# Mutating a nanobody against a metal-sulfur cluster assembly factor

The target is a metal-sulfur cluster assembly factor from Burkholderiales.

Target sequence: MASNPVGEALVAQARERLRQVMDPELGVNIVDLGLVESLHASAEGLALRMTLTSAACPMAESLLDEVEASLQALLPAPLQLDIELVFDPPWTPARMSAAARAQLGWGESAP

Starting nanobody, numbered sequentially along the chain: QVQLQESGGGLVQPGGSLRLSCAASGSISSIYIVGWYRQVPGKERELVATIFSDDFEYFADSARGRFTISRGNAKNTVYLQMNNLKPEDTAVYYCWSWSFDDGLRTTWGQGTQVTVSS

Predicted complex (target, then binder):
Amino acid sequence: MASNPVGEALVAQARERLRQVMDPELGVNIVDLGLVESLHASAEGLALRMTLTSAACPMAESLLDEVEASLQALLPAPLQLDIELVFDPPWTPARMSAAARAQLGWGESAP
Amino acid sequence: QVQLQESGGGLVQPGGSLRLSCAASGSISSIYIVGWYRQVPGKERELVATIFSDDFEYFADSARGRFTISRGNAKNTVYLQMNNLKPEDTAVYYCWSWSFDDGLRTTWGQGTQVTVSS
């Protein structure tokens, strides 16, 4: 059987909860927008590395508070949540999912 | 200790439905996560669906829109309703749970076979 089914379940559920968290500028959930760099479970809990569409986003603190609140609900003591903002490499629109493009009315066009 | 017993597997034609049950016994009030994995012979197992104690649900992409997960009124049973079944859903389905009683222990059922074939 799986060696770490709890970690797998926690990561999967965390990703689903993050799909409920909207980027305040674009109104697209942060998973589909491509803001999640990595999401890992360990014996200590969850570690999230994420970015923003701009390093100068004035709503960054509010977004991070919402992310923290959403994920903390998954973690009974003694499991911990670690969130790190990373900006290298910077975000680009190429990181968006097909769903995000459809929601924003962005389609692909011939170059 | 928690013990899990799956049931409801069987043979079904493509497009059909099955409802799997995972009956828990023992220290069931401490269960935090219940989920379903499946394994096709020769392939790695796949997480199918989970339900947390606060009823938050997850579904793998292969199951989303076709499967639902729910809890019985007495909370000792979790159901996986599988609709519009396809041959690729053929697998042994395992219920598992994680509880915070006895040091956050993982418990597995013994599996129930689902076969989708005409």

Nothing here was measured: all structures and effects on binding are computed predictions.

## CDR2 and the neighbouring loops

The first variant combines Y58K and L104F. Binder Y58, in CDR2, rests against target A12, while L104, in CDR3, makes no lasting contact. The pair is flagged as probably looser than the starting nanobody, which remains the working design. The model cannot place the variant with confidence. A flexible, charged lysine may cover the small alanine less well than a ring does, though the added bulk at 104 could also matter.

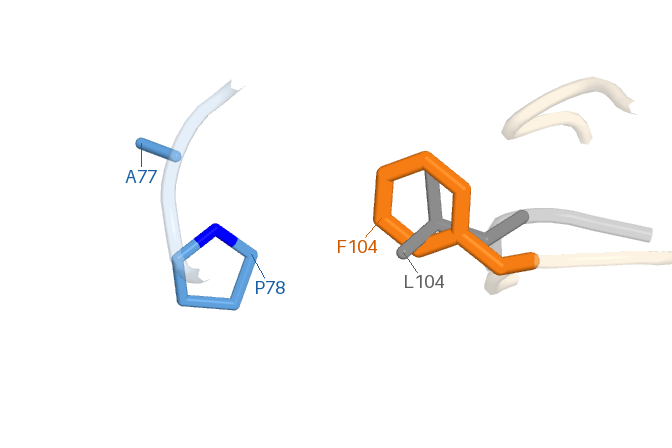
L104F near target A77 and P78, with the variant laid onto the earlier pose, the old side chain gray, the new one orange and target residues blue. The close-ups each come from a single predicted structure, whose polar contacts are dashed; some don't hold up in repeat predictions, and the text doesn't count them.

T50V and F56L both lie in CDR2. Binder T50 grazes target A9 and Q13, and F56 lies against target Q13 and R17 while hydrogen-bonding to Q13 through the backbone. In the computational screen, this pair is predicted to weaken binding. No reliable pose emerges. Valine lacks threonine's hydroxyl and leucine lacks phenylalanine's flat face, and either might be missed beside these long polar side chains.

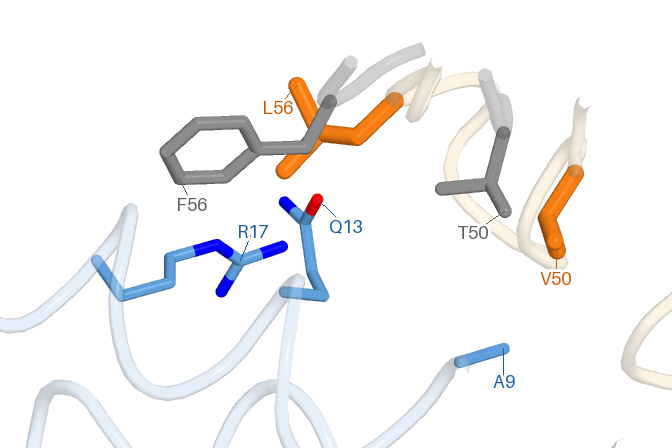
F56L and T50V with target A9, Q13 and R17.

In CDR1, Y32F alters a ring that sits on target P76, and I33P replaces a side chain that only brushes target L10. Together they render the modelled binder less sticky. Its placement is uncertain, but proline restricts the backbone and could distort the loop that presents residue 32.

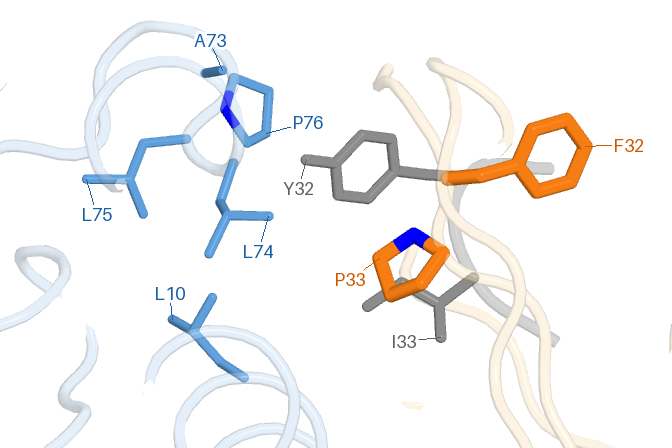
Y32F and I33P with target L10 and the stretch from A73 to P76.

The next variant pairs E57H with W96E. Binder E57, in CDR2, hardly reaches target Q13, whereas W96, in CDR3, covers P5, V6 and A9 on a target helix. The prediction is probably a worse binder, with no dependable pose. Putting a charge against that nonpolar patch is the likelier cause, although the mutations are not tested apart.

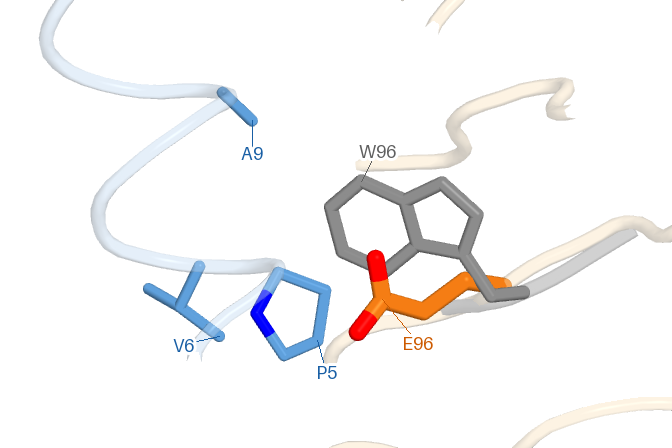
W96E beside target P5, V6 and A9, with the variant superimposed on the earlier pose.

F52Y and D54L change a pair of CDR2 contacts: binder F52 nestles against target L10, Q13 and L74, and D54 forms a salt bridge with target R17. Modelled with the target, the variant is seemingly a weaker binder. Its position is unresolved, but leucine cannot pair with arginine's charge, and the new hydroxyl at 52 may sit poorly among leucines.

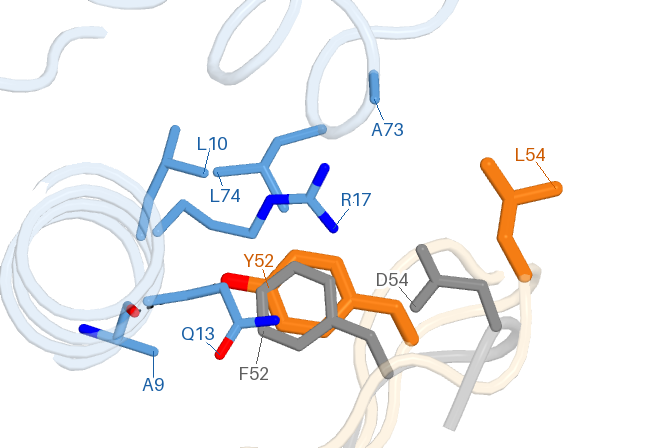
F52Y and D54L with target residues including L10, Q13, R17 and L74.

T50V returns with D54Y, changing the binder's light touch on target A9 and Q13 and its salt bridge to R17. The change is predicted to hurt binding, and the model again settles on no trustworthy arrangement. Tyrosine can stack against arginine, but that may be a poor substitute for a negative charge.

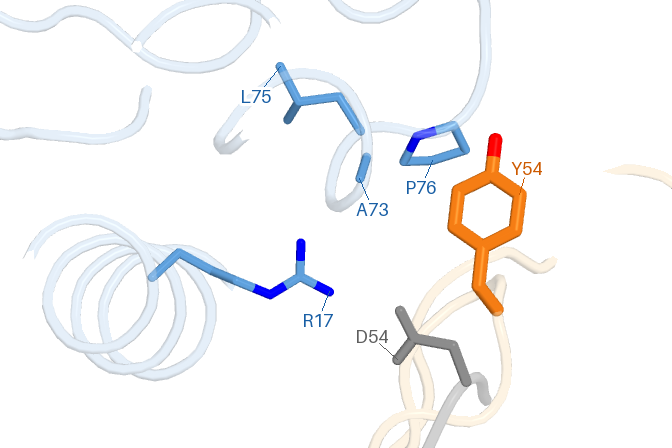
D54Y with target R17, A73, L75 and P76.

T50Y and E57A alter marginal contacts, since both binder residues skim target Q13 and T50 also skims A9. This variant is flagged as probably looser than the working design. Without a convincing pose the cause is open, though tyrosine may be too large for the space beside the helix.

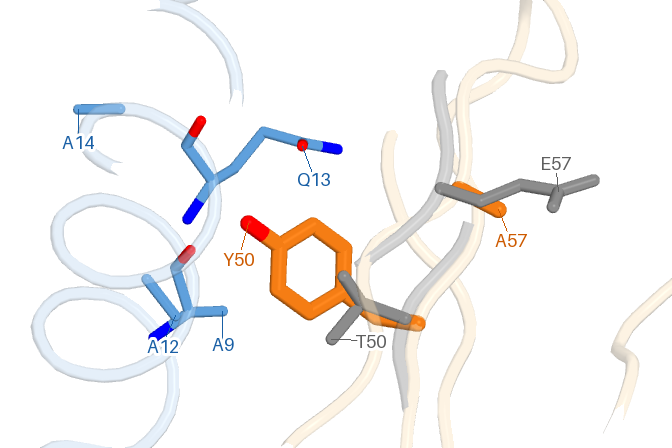
T50Y and E57A near target A9, A12 and Q13, with the variant overlaid on the earlier pose.

D54S and F56T put small polar side chains in place of the aspartate that pairs with target R17 and the ring that lies along target Q13 and R17. The screen predicts weaker binding and gives no clear placement. Removing both a charge and a broad surface plausibly leaves CDR2 little hold on the arginine.

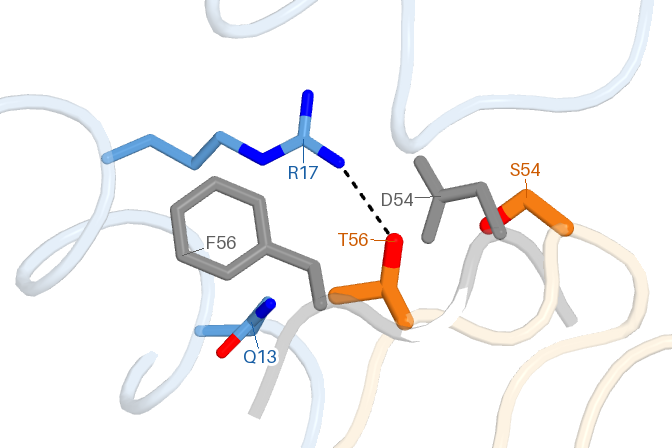
F56T and D54S with target Q13 and R17.

F52Q and F56Y add polarity where binder F52 meets target L10, Q13 and L74, and where F56 meets Q13 and R17. They leave the nanobody less sticky in the model, with its pose in doubt. Glutamine may be a poor partner for the leucines, but the tyrosine's share of the loss is unknown. None of the mutations so far is carried forward.

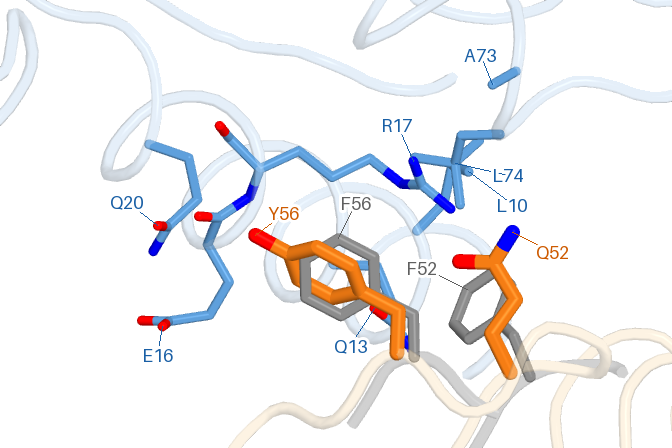
F56Y and F52Q with target residues including L10, Q13, R17 and L74.

## Side chains along the target's Q13 helix

I33L and L104I each swap a side chain for its isomer. Binder I33 only brushes target L10, and L104 has no persistent partner. The prediction is probably a much better binder, and this becomes the working design. L33 now lies against target A9 and Q13, I104 just reaches target L79, and binder T50 gains a hydrogen bond to Q13. Leucine branches farther from the backbone than isoleucine, which may let it fit the helix more closely. The contacts point to position 33, but neither mutation is tested alone.

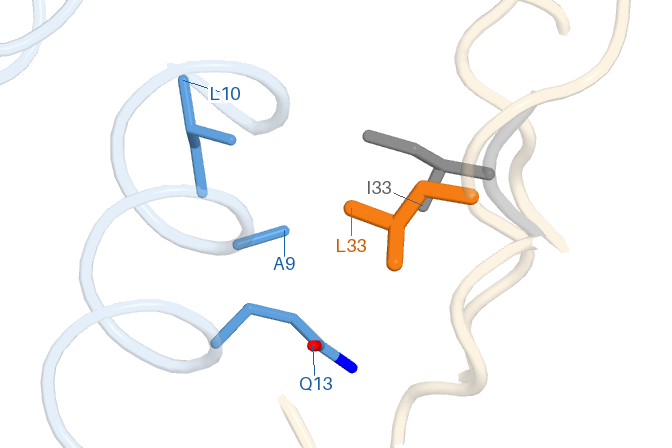
I33L with target A9, L10 and Q13.

E57D and Y58F follow on this new background, where binder E57 skims target Q13 and E16 and Y58 rests on A12. The modelled variant is seemingly a weaker binder and is set aside. D57 keeps the same faint contacts, and F58 touches target E16 as well as A12. These contacts do not explain the loss.

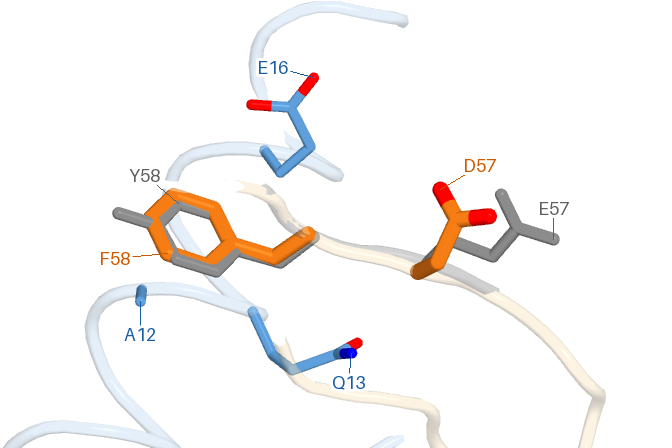
Y58F and E57D with target A12, Q13 and E16.

F52D and F100R replace rings with charges. Binder F52 currently contacts target Q13 and L74, and F100, in CDR3, lies on target P78. The change is predicted to hurt binding and is dropped. D52 gains a hydrogen bond to target Q13 and a salt bridge to R17, while R100 sits on P76. Binder D54 and W98 add packing against R17 and L10, respectively. However, target E16 loses both its contact with binder F56 and its salt bridge to framework R64, which may outweigh the gains.

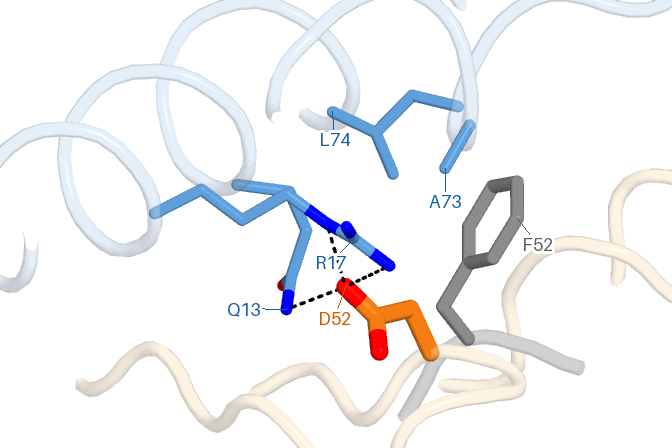
F52D with target Q13, R17, A73 and L74.

Next come L33S and F56Y. Binder L33 covers target A9 and Q13, while F56 keeps its backbone hydrogen bond to Q13 and now spans E16, R17 and Q20. The variant is flagged as probably far looser than the working design and is discarded. It has no reliable pose. Serine is small and polar, so it probably gives up leucine's packing, although the tyrosine may contribute too.

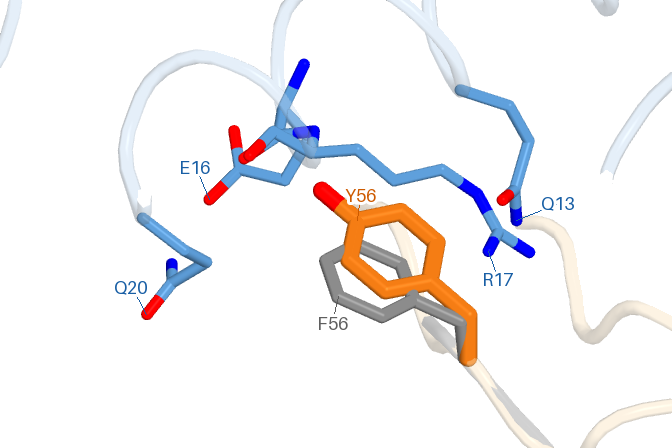
F56Y beside target Q13, E16, R17 and Q20, with the variant laid onto the earlier pose.

F52L and Y58H shrink the binder side chains that touch target Q13 and L74, and target A12, respectively. The screen predicts weaker binding, so neither is kept. L52 retains L74 but loses Q13, and H58 stays on A12. Binder Y32 gains packing and a hydrogen bond to the backbone of target L74, but Y37 loses its hydrogen bond to the backbone of target P5, and T106 leaves V6. Smaller side chains may seat the nanobody differently, at the expense of the helix's start.

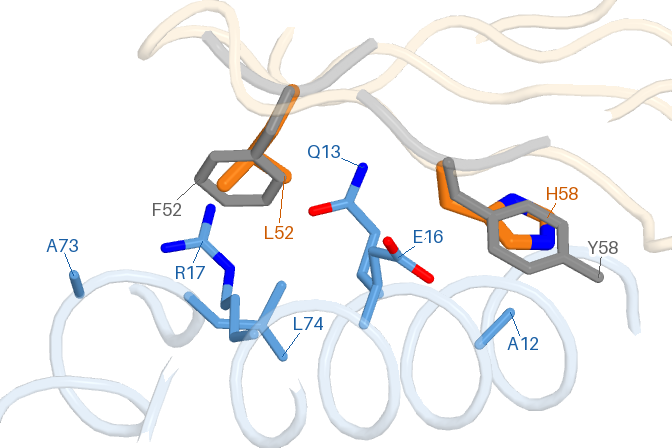
F52L and Y58H with target residues including A12, Q13 and L74.

## The CDRs around target L74 and P76

S53R changes a CDR2 residue with no regular target contact, and W98L changes a CDR3 residue that touches target V6, P76 and L79. They render the modelled binder stickier, and both join the working design. R53 still has no steady partner, while L98 sits against target V6 and L10. Some packing disappears elsewhere: binder Y37 with target E8, L47 with A9, and F52 with Q13. Leucine may fit the nonpolar helix face better than bulky tryptophan, but the contacts do not fully explain the gain, and an indirect effect of R53 is possible.

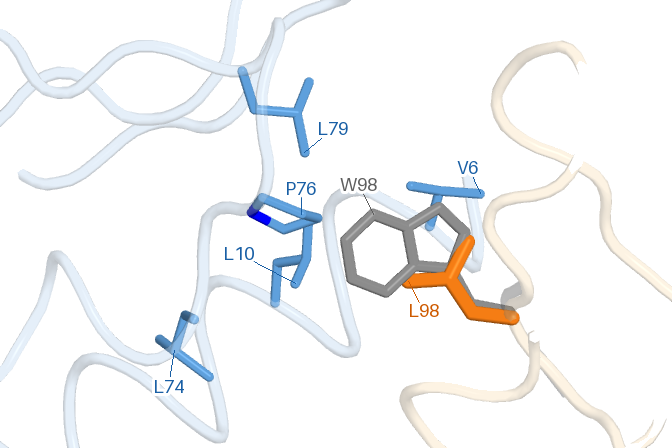
W98L with target V6, L10, L74, P76 and L79.

F52D and F100R are tried again, now that binder F52 rests only on target L74 and F100 has no lasting contact. The prediction is probably a worse binder, so the working design stands. D52 again bonds to target Q13 and R17 but leaves L74, and R100 lies against P76 and A77. Despite extra packing by binder Y32, D54 and L98, target E16 once more loses binder F56 and R64. The repeat suggests that the new polar contacts come at too high a price.

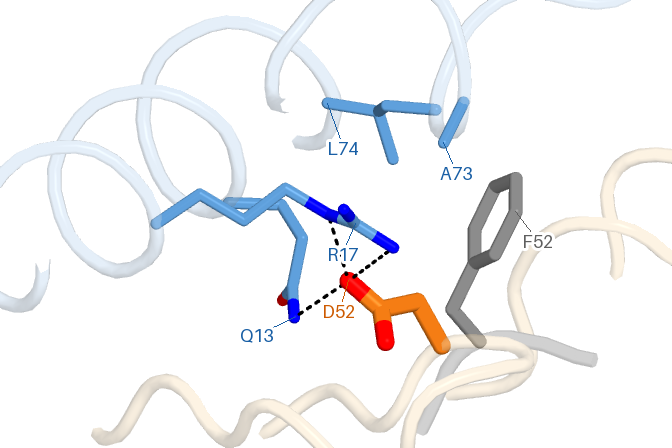
F52D on the updated background, with target Q13, R17, A73 and L74.

F52D is then paired with F56Y, replacing the ring on target L74 and the ring across E16, R17 and Q20. This variant, modelled in the complex, is seemingly a weaker binder and is not kept. D52 again trades L74 for Q13 and R17. Y56 preserves the backbone hydrogen bond and the packing on R17 and Q20, but not on E16. Binder Y32, L47 and D54 gain packing, and no loss of the R64 salt bridge appears. Losing that bridge therefore cannot explain every F52D result; an aspartate may simply suit the spot beside L74 poorly.

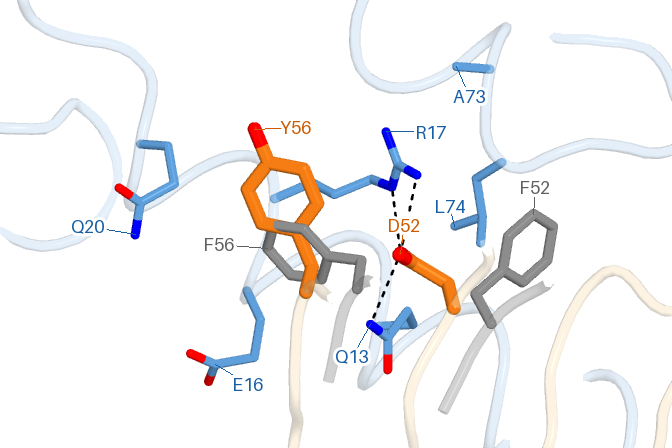
F56Y and F52D with target residues including Q13, E16, R17, Q20 and L74.

Y32F and F100R alter the binder ring on target P76 and a CDR3 residue without a steady partner. The change is predicted to hurt binding severely and is rejected. F32 stays on P76 and R100 only grazes P76 and A77, but the nanobody's pose shifts. The local contacts do not account for so large a loss, and neither mutation can be blamed alone.

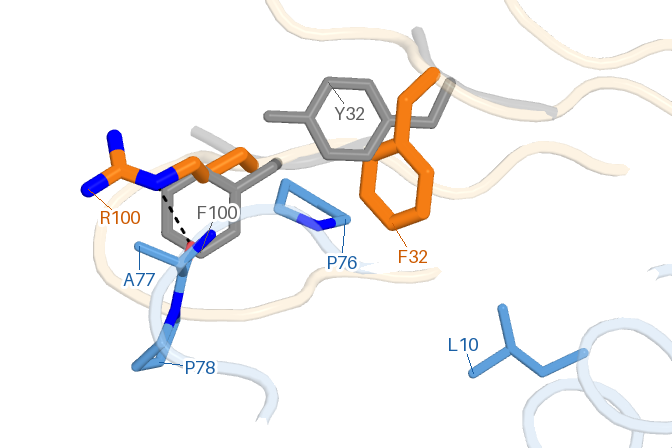
F100R and Y32F with target L10, P76, A77 and P78.

## What this target wants from a binder

The best design carries I33L, S53R, W98L and L104I. It is predicted to bind far better than the starting nanobody, and its interface is modelled with confidence.

Final sequence: QVQLQESGGGLVQPGGSLRLSCAASGSISSIYLVGWYRQVPGKERELVATIFRDDFEYFADSARGRFTISRGNAKNTVYLQMNNLKPEDTAVYYCWSLSFDDGIRTTWGQGTQVTVSS

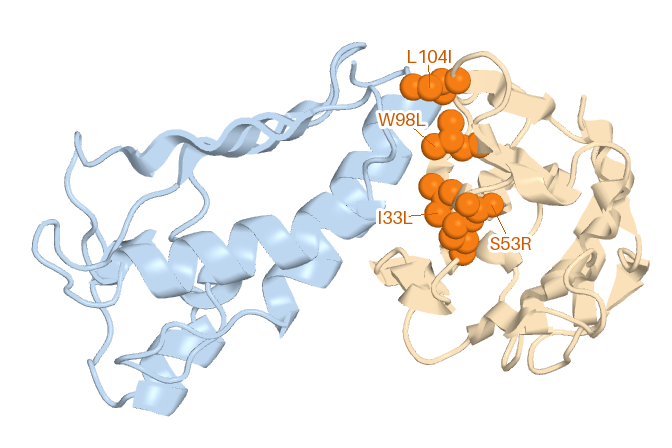
The final complex, with the target pale blue, the binder pale orange and the side chains that differ from the start as orange spheres.

The predictions favor nonpolar cover for target P5, V6, A9 and L10. Binder W96 and L98 supply it, helped by framework Y37 and W108 on P5, with L47 alongside on E8. Leucine at binder position 33 extends that cover from A9 to Q13. Aromatic rings suit the other contacts: binder Y32 on target P76, F52 on L74, F56 across E16, R17 and Q20, and Y58 on A12 and E16.

For the polar side of the helix, the favored design keeps a small hydroxyl-bearing residue at binder position 50 to hydrogen-bond with target Q13, which also bonds to F56 through the backbone. It pairs binder D54 with target R17, and binder R64 with target E16.

The predictions argue against proline or serine at 33, a charge at 52 or 96, and loss of the acid at 54. Even conservative replacements of the rings at 32, 52, 56 and 58 appear only in variants predicted to bind worse. Because the mutations always come in pairs, these preferences for single positions remain inferences. Overall, the predictions favor well-fitted nonpolar side chains with the existing salt bridges intact over added polar contacts.